# Supplementary Note: Side-Chain Edits in a Three-Helix Minibinder Against a CopG Family Ribbon-Helix-Helix Protein

## Sequences and site

The target is a CopG family ribbon-helix-helix protein from the PVC group, possibly one domain of a longer chain. The binder is a 77-residue minibinder of three helices.

Target sequence: MIRGKGMKKEKQNYKRFSVTMPAELYEELEEMAEDRGMDNRSMMISDLVKREVLKHRQLDRSRVMAGTLTISYDAAVDDCANRLIALRRNYLDEVISTFQVMLEDGKNLEIWLVQGQVEVLHTLLSRALKCSKSMMGQITFADAILPPLRTNR

Starting binder sequence: DEVEELYRLAKLLVDAFQAYLENATYENAQAMVTVLGEFLEAAKELGSKYYENIKRNYEYYKEVAKELEEKEKRAAQ

All effects described here, structures and outcomes alike, are computed from predicted complexes and judged at the binding interface; none is measured.

The site on the target is built mostly from strands: A66 to Y73, I96 to L113, and T140 to A142. A loop from A144 to T151, rich in prolines, borders them. Much of this surface is greasy (F99, V101, I111, L113), with polar points at T68, S97, E104 and N108. In the starting design, binder helix 1 runs from E104 to the loop, helix 2 places L36 and F39 on F99 and V101, and helix 3 reaches from M102 to S97.

Each variant is compared with the running best, which at first is the starting design.

## Helix 1, the loop after it, and N53

The variant with Y to A at position 20 and N to L at position 53 is set against the running best, and its predicted binding is found to be inferior. Y20, in helix 1, only grazes target L146, while the side chain of N53, in helix 3, hydrogen-bonds to the backbone of Q100. Leucine cannot make that bond, which may contribute. The variant's own pose is too uncertain to show new contacts, and the edits are dropped.

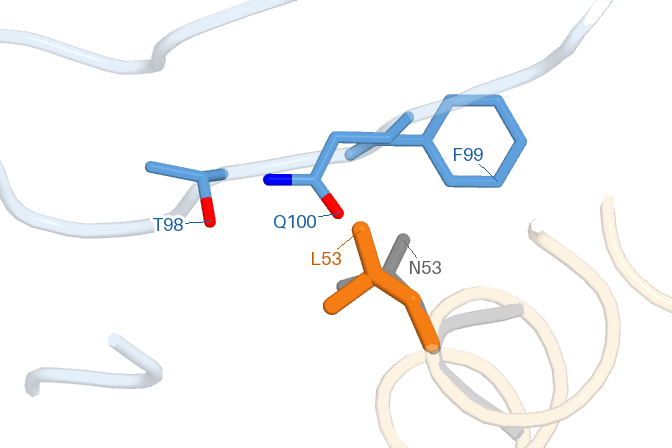
N to L at position 53, laid onto the earlier design's pose near target T98, F99 and Q100; the old side chain is gray, the new one orange and the target blue. Throughout, dashed lines are the polar contacts of just the one model drawn; some don't hold up in repeat predictions, and the text doesn't count them.

L to Y at position 6 with F to Y at position 17, both in binder helix 1, is expected to lower affinity for the target. L6 lightly touches M102 and L103, and F17 packs on I111 and L113. Both edits add a polar hydroxyl beside greasy target residues, a plausible cost, though the pair cannot be separated and no reliable new pose emerges. The running best stays.

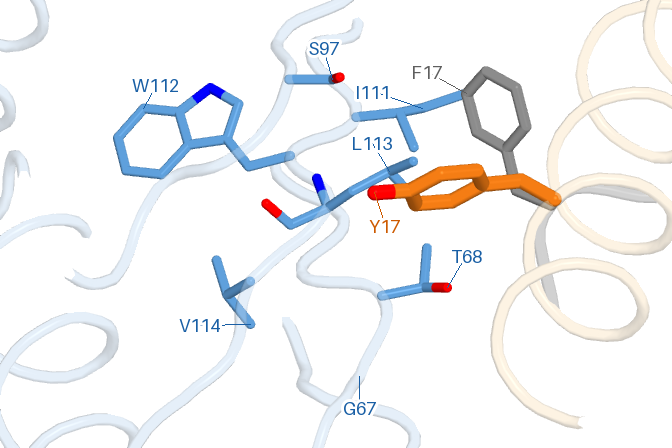
F to Y at position 17, laid onto the earlier design's pose, with target residues from G67 to V114 including I111 and L113.

Our model estimates that L to I at position 21 with A to I at position 24 boosts binding. At the end of helix 1, L21 packs on G67, T68, L113 and L146; I21 keeps G67 and L113 and picks up A66 and A142. In the following loop, position 24 stays on P147, now with a larger greasy side chain. That extra bulk may help, but the two edits are not tested apart. Both are carried forward.

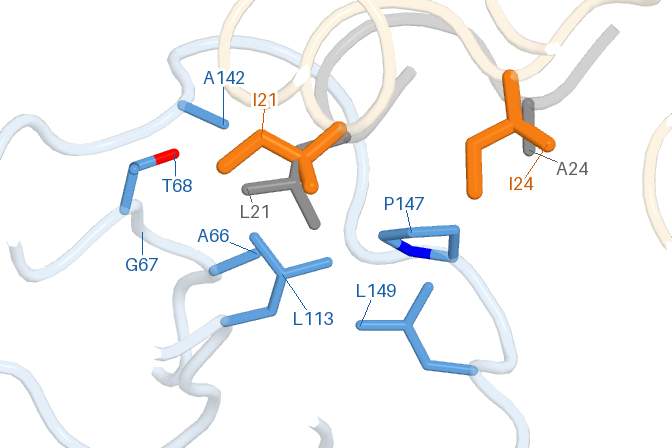
L to I at position 21 and A to I at position 24, with target A66, G67, T68, L113, A142, P147 and L149.

On the matter of L to Y at position 6 with E to L at position 22, predicted binding suffers. L6 packs on L103, and E22, also in helix 1, makes only slight contact with A142 and A144. The tyrosine again brings a polar group to a greasy spot, which may matter, but neither edit can be blamed alone. The new arrangement is not dependably predicted, and the running best is kept.

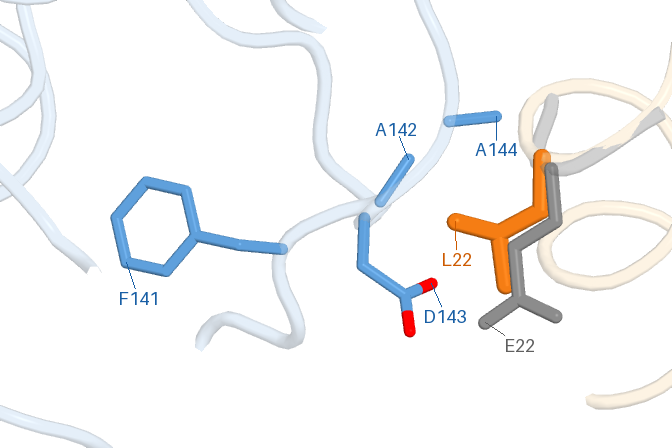
E to L at position 22, laid onto the earlier design's pose near target F141, A142, D143 and A144.

Note re Q to L at position 18 with E to F at position 22: the pair greatly weakens predicted affinity for the target. Q18 hydrogen-bonds to T68 and to the backbone of F141 and packs on T140; E22 sits lightly by A142 and A144. Leucine gives up both hydrogen bonds, a likely part of the loss, although the phenylalanine may share it. No trustworthy pose shows what replaces them. Neither edit is kept.

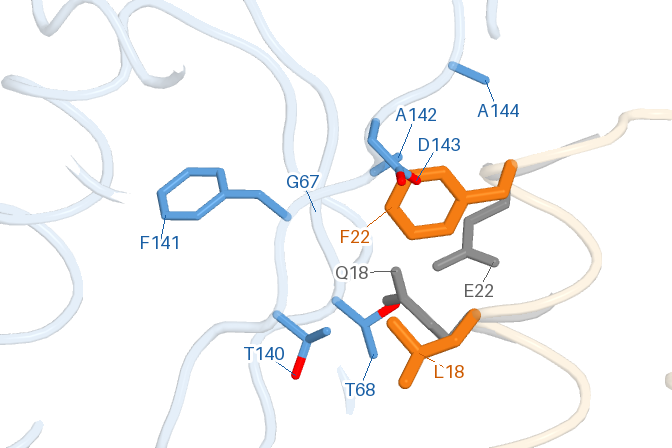
Q to L at position 18 and E to F at position 22, laid onto the earlier design's pose, with target G67, T68 and T140 to A144.

## Helices 2 and 3, with positions 7, 22 and 24

With F to L at position 39 and Y to Q at position 50, the variant's predicted grip on the target is much looser than before. F39, in helix 2, packs on V101. Y50, opening helix 3, packs on Q100, V101, M102 and N108 and hydrogen-bonds to N108. Both edits remove an aromatic ring, which probably costs packing, but their shares are unknown and the new contacts are unclear. The running best is unchanged.

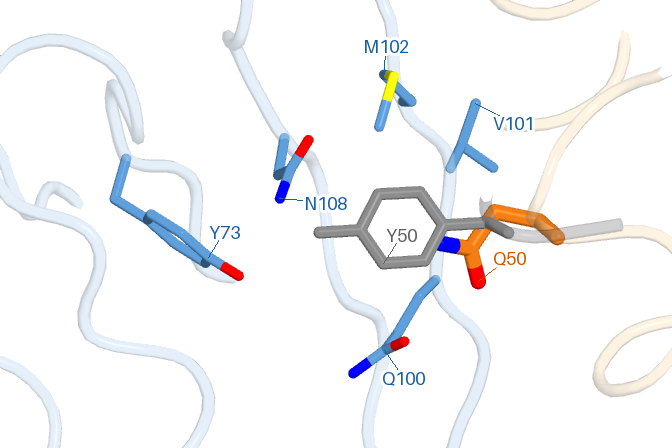
Y to Q at position 50, with target Y73, Q100, V101, M102 and N108.

The variant with E to K at position 22 and Y to F at position 60 is set against the running best, and its predicted binding is inferior. E22 hardly meets the target. Y60, in helix 3, packs on R150 and N152, and its side chain hydrogen-bonds to the backbone of R150. Phenylalanine lacks the hydroxyl for that bond, a possible reason, with the lysine's part unresolved. The predicted pose is not firm enough to read, and both edits are dropped.

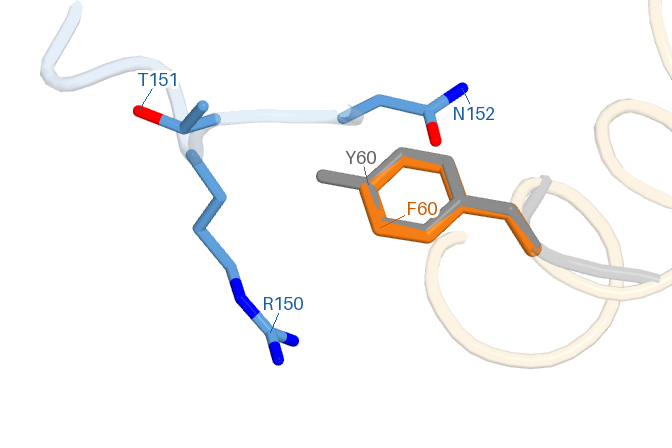
Y to F at position 60, laid onto the earlier design's pose near target R150, T151 and N152.

N to Y at position 57 with Y to N at position 60, both in helix 3, is expected to lower affinity for the target by a wide margin. N57 packs on F99 and hydrogen-bonds to N152 and the backbone of T98; Y60 holds R150 and N152 as before. The swap puts a bulky ring where a small amide fits and a small amide where a ring packs, so a poor fit is a reasonable guess. The edits are not separated, and the running best stands.

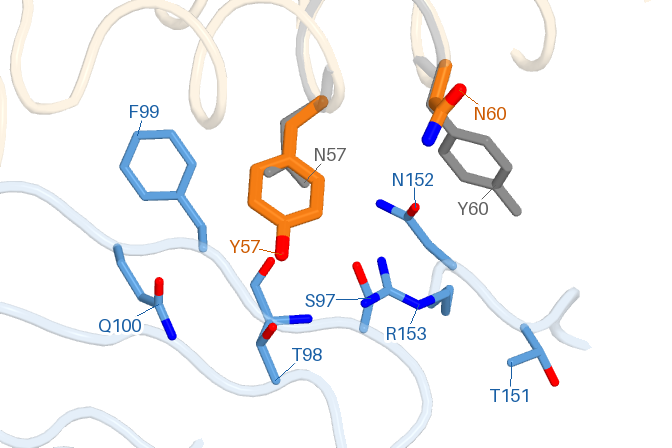
N to Y at position 57 and Y to N at position 60, laid onto the earlier design's pose, with target S97 to Q100 and T151 to R153.

Our model estimates that Y to F at position 7 with I to E at position 24 strongly diminishes binding. Y7, in helix 1, packs on L103 and E104 and hydrogen-bonds to E104; I24 packs on P147. One edit removes a hydroxyl and the other places a charge against a greasy proline, and either could hurt. No confident set of new contacts is available, and neither edit is retained.

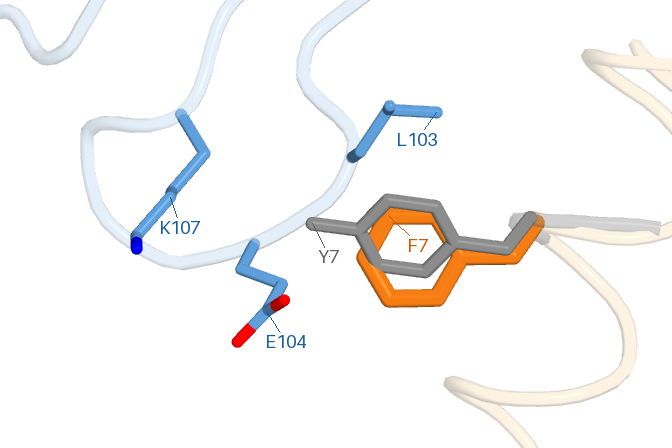
Y to F at position 7, laid onto the earlier design's pose near target L103, E104 and K107.

On the matter of L to F at position 36 with Y to I at position 61, predicted binding suffers badly. L36, in helix 2, packs on F99, and Y61, in helix 3, hydrogen-bonds to S97. Isoleucine cannot keep that bond, which may explain some of the drop; the effect of the larger ring at position 36 is not isolated. The pose is unsettled, and the running best remains.

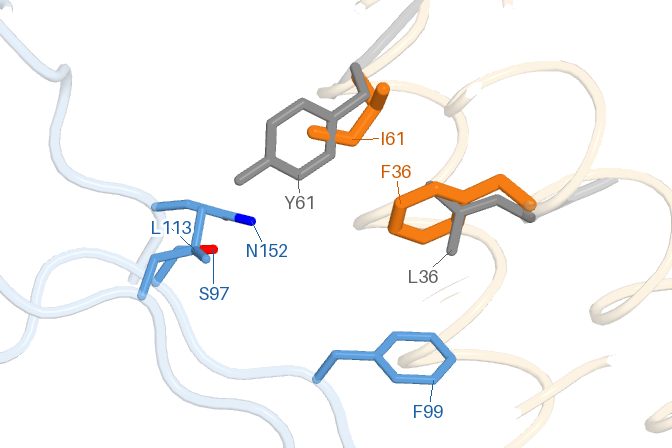
Y to I at position 61 and L to F at position 36, laid onto the earlier design's pose near target S97, F99, L113 and N152.

Note re Y to H at position 61, a single edit: it weakens predicted affinity for the target. Y61 hydrogen-bonds to S97. Histidine can also hydrogen-bond but is smaller, so lost reach or bulk may be the problem; without a dependable pose, the contacts cannot confirm it. Tyrosine stays in the running best.

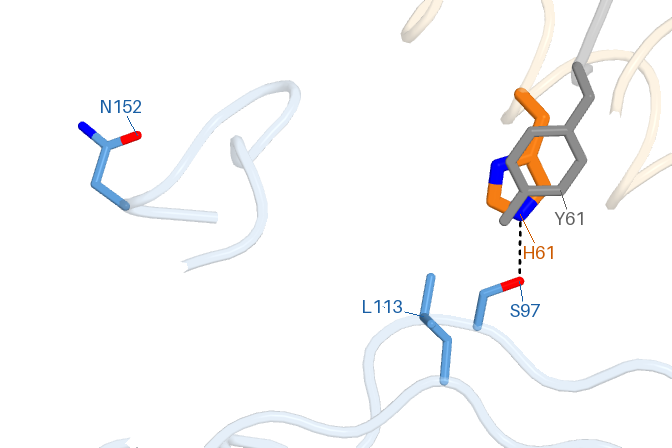
Y to H at position 61, with target S97, L113 and N152.

## Helix 1 along L103, E104 and T140

With V to Y at position 3, the variant's predicted grip on the target is tighter than before. V3, near the start of helix 1, packs on E104 alone; Y3 packs on both L103 and E104. The larger aromatic side chain probably covers more of the target. Elsewhere Y20 gains L149, while I21 and I24 gain I145 and I24 leaves P147. The edit is carried forward.

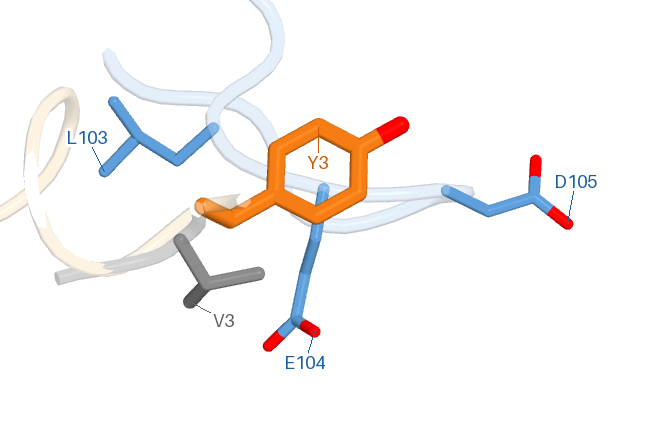
V to Y at position 3, with target L103, E104 and D105.

The variant with L to Q at position 6 is set against the running best, and its predicted binding is far inferior. Q6 still packs on L103 and gains a hydrogen bond to the backbone of E104. Yet Y7 loses its packing and hydrogen bond with E104, and A10 leaves L103. A polar side chain in a greasy setting may cost more than its new bond returns. Leucine is kept.

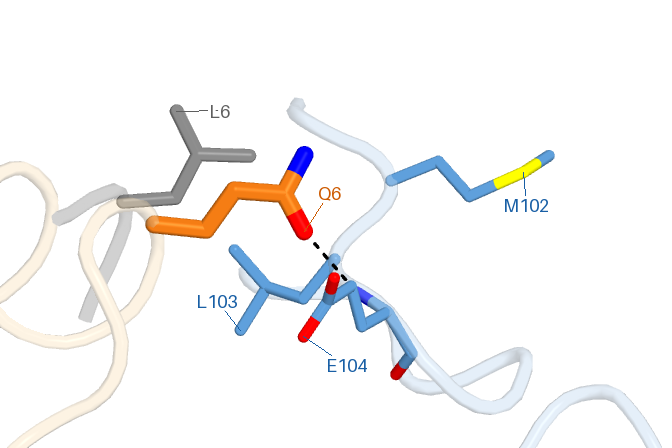
L to Q at position 6, with target M102, L103 and E104.

Q to M at position 18 is expected to lower affinity for the target. M18 packs on T68, T140 and A142, but the hydrogen bonds to T68 and the backbone of F141 vanish. Greasy contact seems a poor substitute for them here. Y7 also loses E104, and L6 moves from L103 to V101, while Y50 gains a hydrogen bond to N108 and I24 regains P147. Glutamine remains.

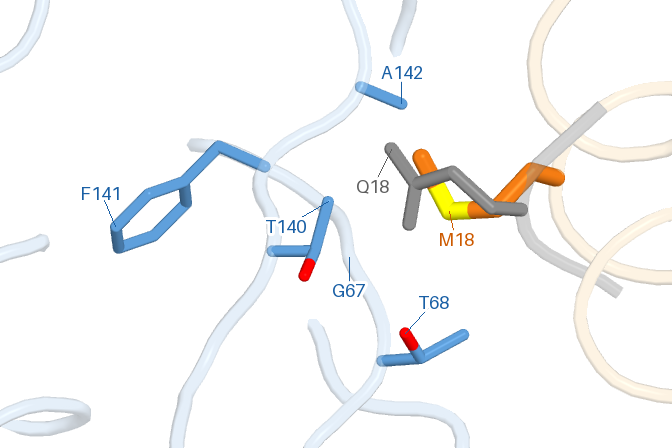
Q to M at position 18, with target G67, T68, T140, F141 and A142.

## Helix 3 from Y50 to position 67, with positions 17 and 22

Our model estimates that E to Y at position 67 boosts binding. Near the end of helix 3, E67 has no steady target contact; Y67 packs on P147, P148 and L149. An aromatic ring suits such a greasy, proline-rich loop, a likely source of the gain. Y50 also gains its bond to N108, though Q18 loses the one to the backbone of F141. The edit joins the running best.

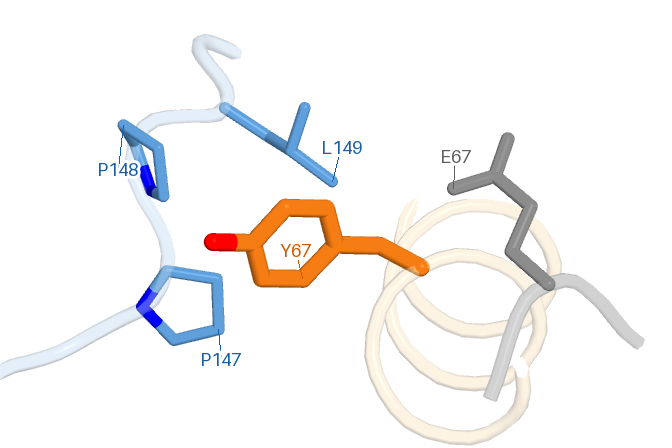
E to Y at position 67, with target P147, P148 and L149.

On the matter of N to H at position 53, predicted binding is essentially unaffected. Both side chains hydrogen-bond to the backbone of T98 and Q100 and pack on F99 and Q100. Histidine apparently does the same job as asparagine. I21 gains L146, with no evident benefit. The running best keeps asparagine.

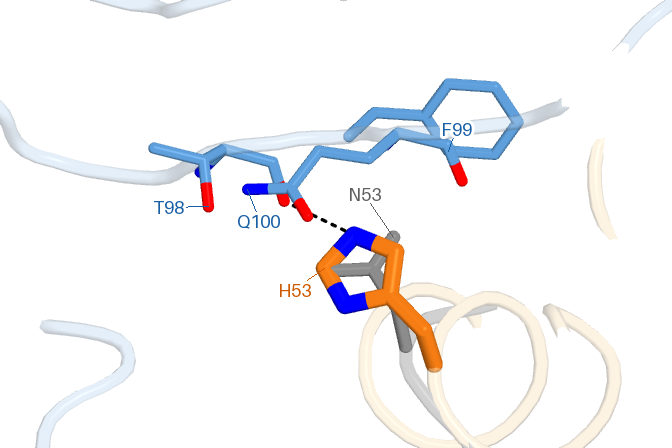
N to H at position 53, with target T98, F99 and Q100.

Note re F to L at position 17 with Y to H at position 61: the pair improves predicted affinity for the target. L17 packs on L113 where F17 packs on I111, and H61 keeps the hydrogen bond and packing with S97 but gives up L113. The two smaller side chains may suit each other, since histidine at 61 alone fares worse in an earlier background; that background also differs at positions 3 and 67, so this is tentative. Q18 regains its bond to the backbone of F141. Both edits are carried forward.

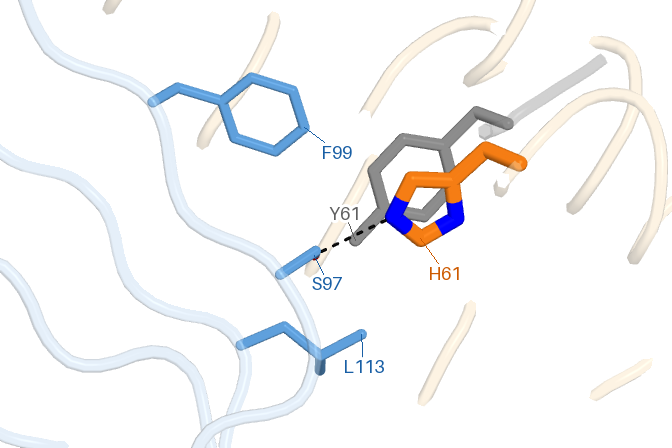
Y to H at position 61, with target S97, F99 and L113.

With E to R at position 22, the variant's predicted grip on the target is about the same as before. E22 grazes A142; R22 grazes T140 and A142. Reversing the charge probably matters little where contact is so slight. Y3 gains M102, while Q18 loses its bond to the backbone of F141 and I21 loses L146. Glutamate stays.

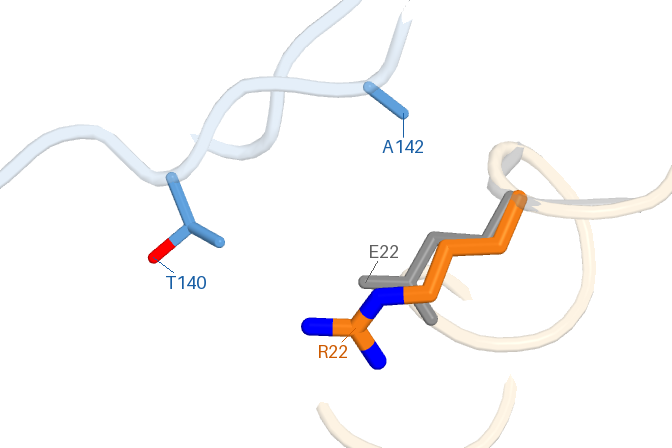
E to R at position 22, with target T140 and A142.

The variant with Y to D at position 50 and R to D at position 56 is set against the running best, and its predicted binding is inferior. D50 still packs on Q100, gains V101 and hydrogen-bonds to the backbone of M102, but loses its packing on M102 and its bond to N108. N53 also loses hydrogen bonds to T98 and Q100. Losing the aromatic ring is a plausible cause; R56 has no steady contact before or after its edit, though its share is not isolated. Both edits are dropped.

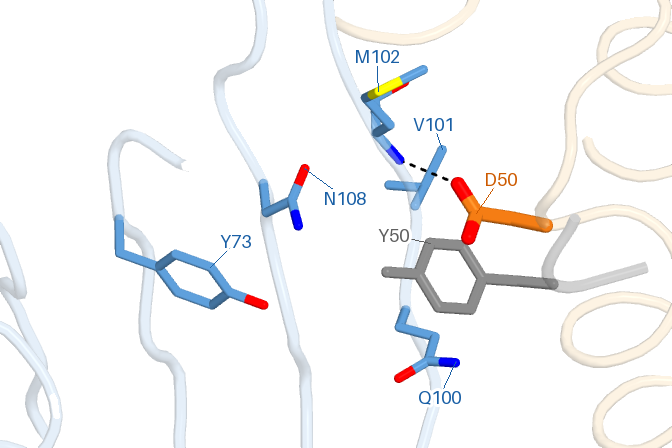
Y to D at position 50, with target Y73, Q100, V101, M102 and N108.

## The resulting design

The overall best carries Y3, L17, I21, I24, H61 and Y67, and is predicted to bind far better than the starting design.

Final binder sequence: DEYEELYRLAKLLVDALQAYIENITYENAQAMVTVLGEFLEAAKELGSKYYENIKRNYEYHKEVAKYLEEKEKRAAQ

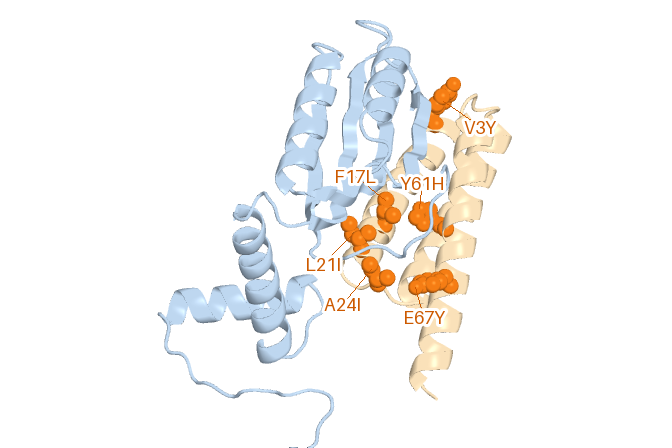
The whole final complex, target pale blue and binder pale orange, with side chains that differ from the start as orange spheres.

## What this target wants from a binder

The predictions favor a mostly greasy binder face with a few well-placed hydrogen-bonding side chains. Along helix 1, an aromatic residue at position 3 covers L103 and E104, and position 6 favors leucine: glutamine alone does badly, and tyrosine appears only in losing pairs. Position 18 favors glutamine, which bonds to T68 and the backbone of F141. Isoleucines at 21 and 24 suit the A66, G67 and P147 region, though they are credited only as a pair.

On helix 3, position 50 favors tyrosine over glutamine or aspartate, with the doubt that both replacements came with a second edit. Position 53 accepts asparagine or histidine, which both bond to the backbone of T98 and Q100. Position 67 favors an aromatic ring against P147, P148 and L149. Position 61 depends on its surroundings: histidine is favored only alongside leucine at 17 in the later background.

Position 22 is a poor place to seek gains, since its contact is slight and a charge swap changes little. The predictions advise against trading the hydrogen bonds of Q18 for greasy contact or putting polar groups at position 6. Changes at 7, 36, 39, 57 and 60 also accompany losses, but only in pairs, so caution there is provisional.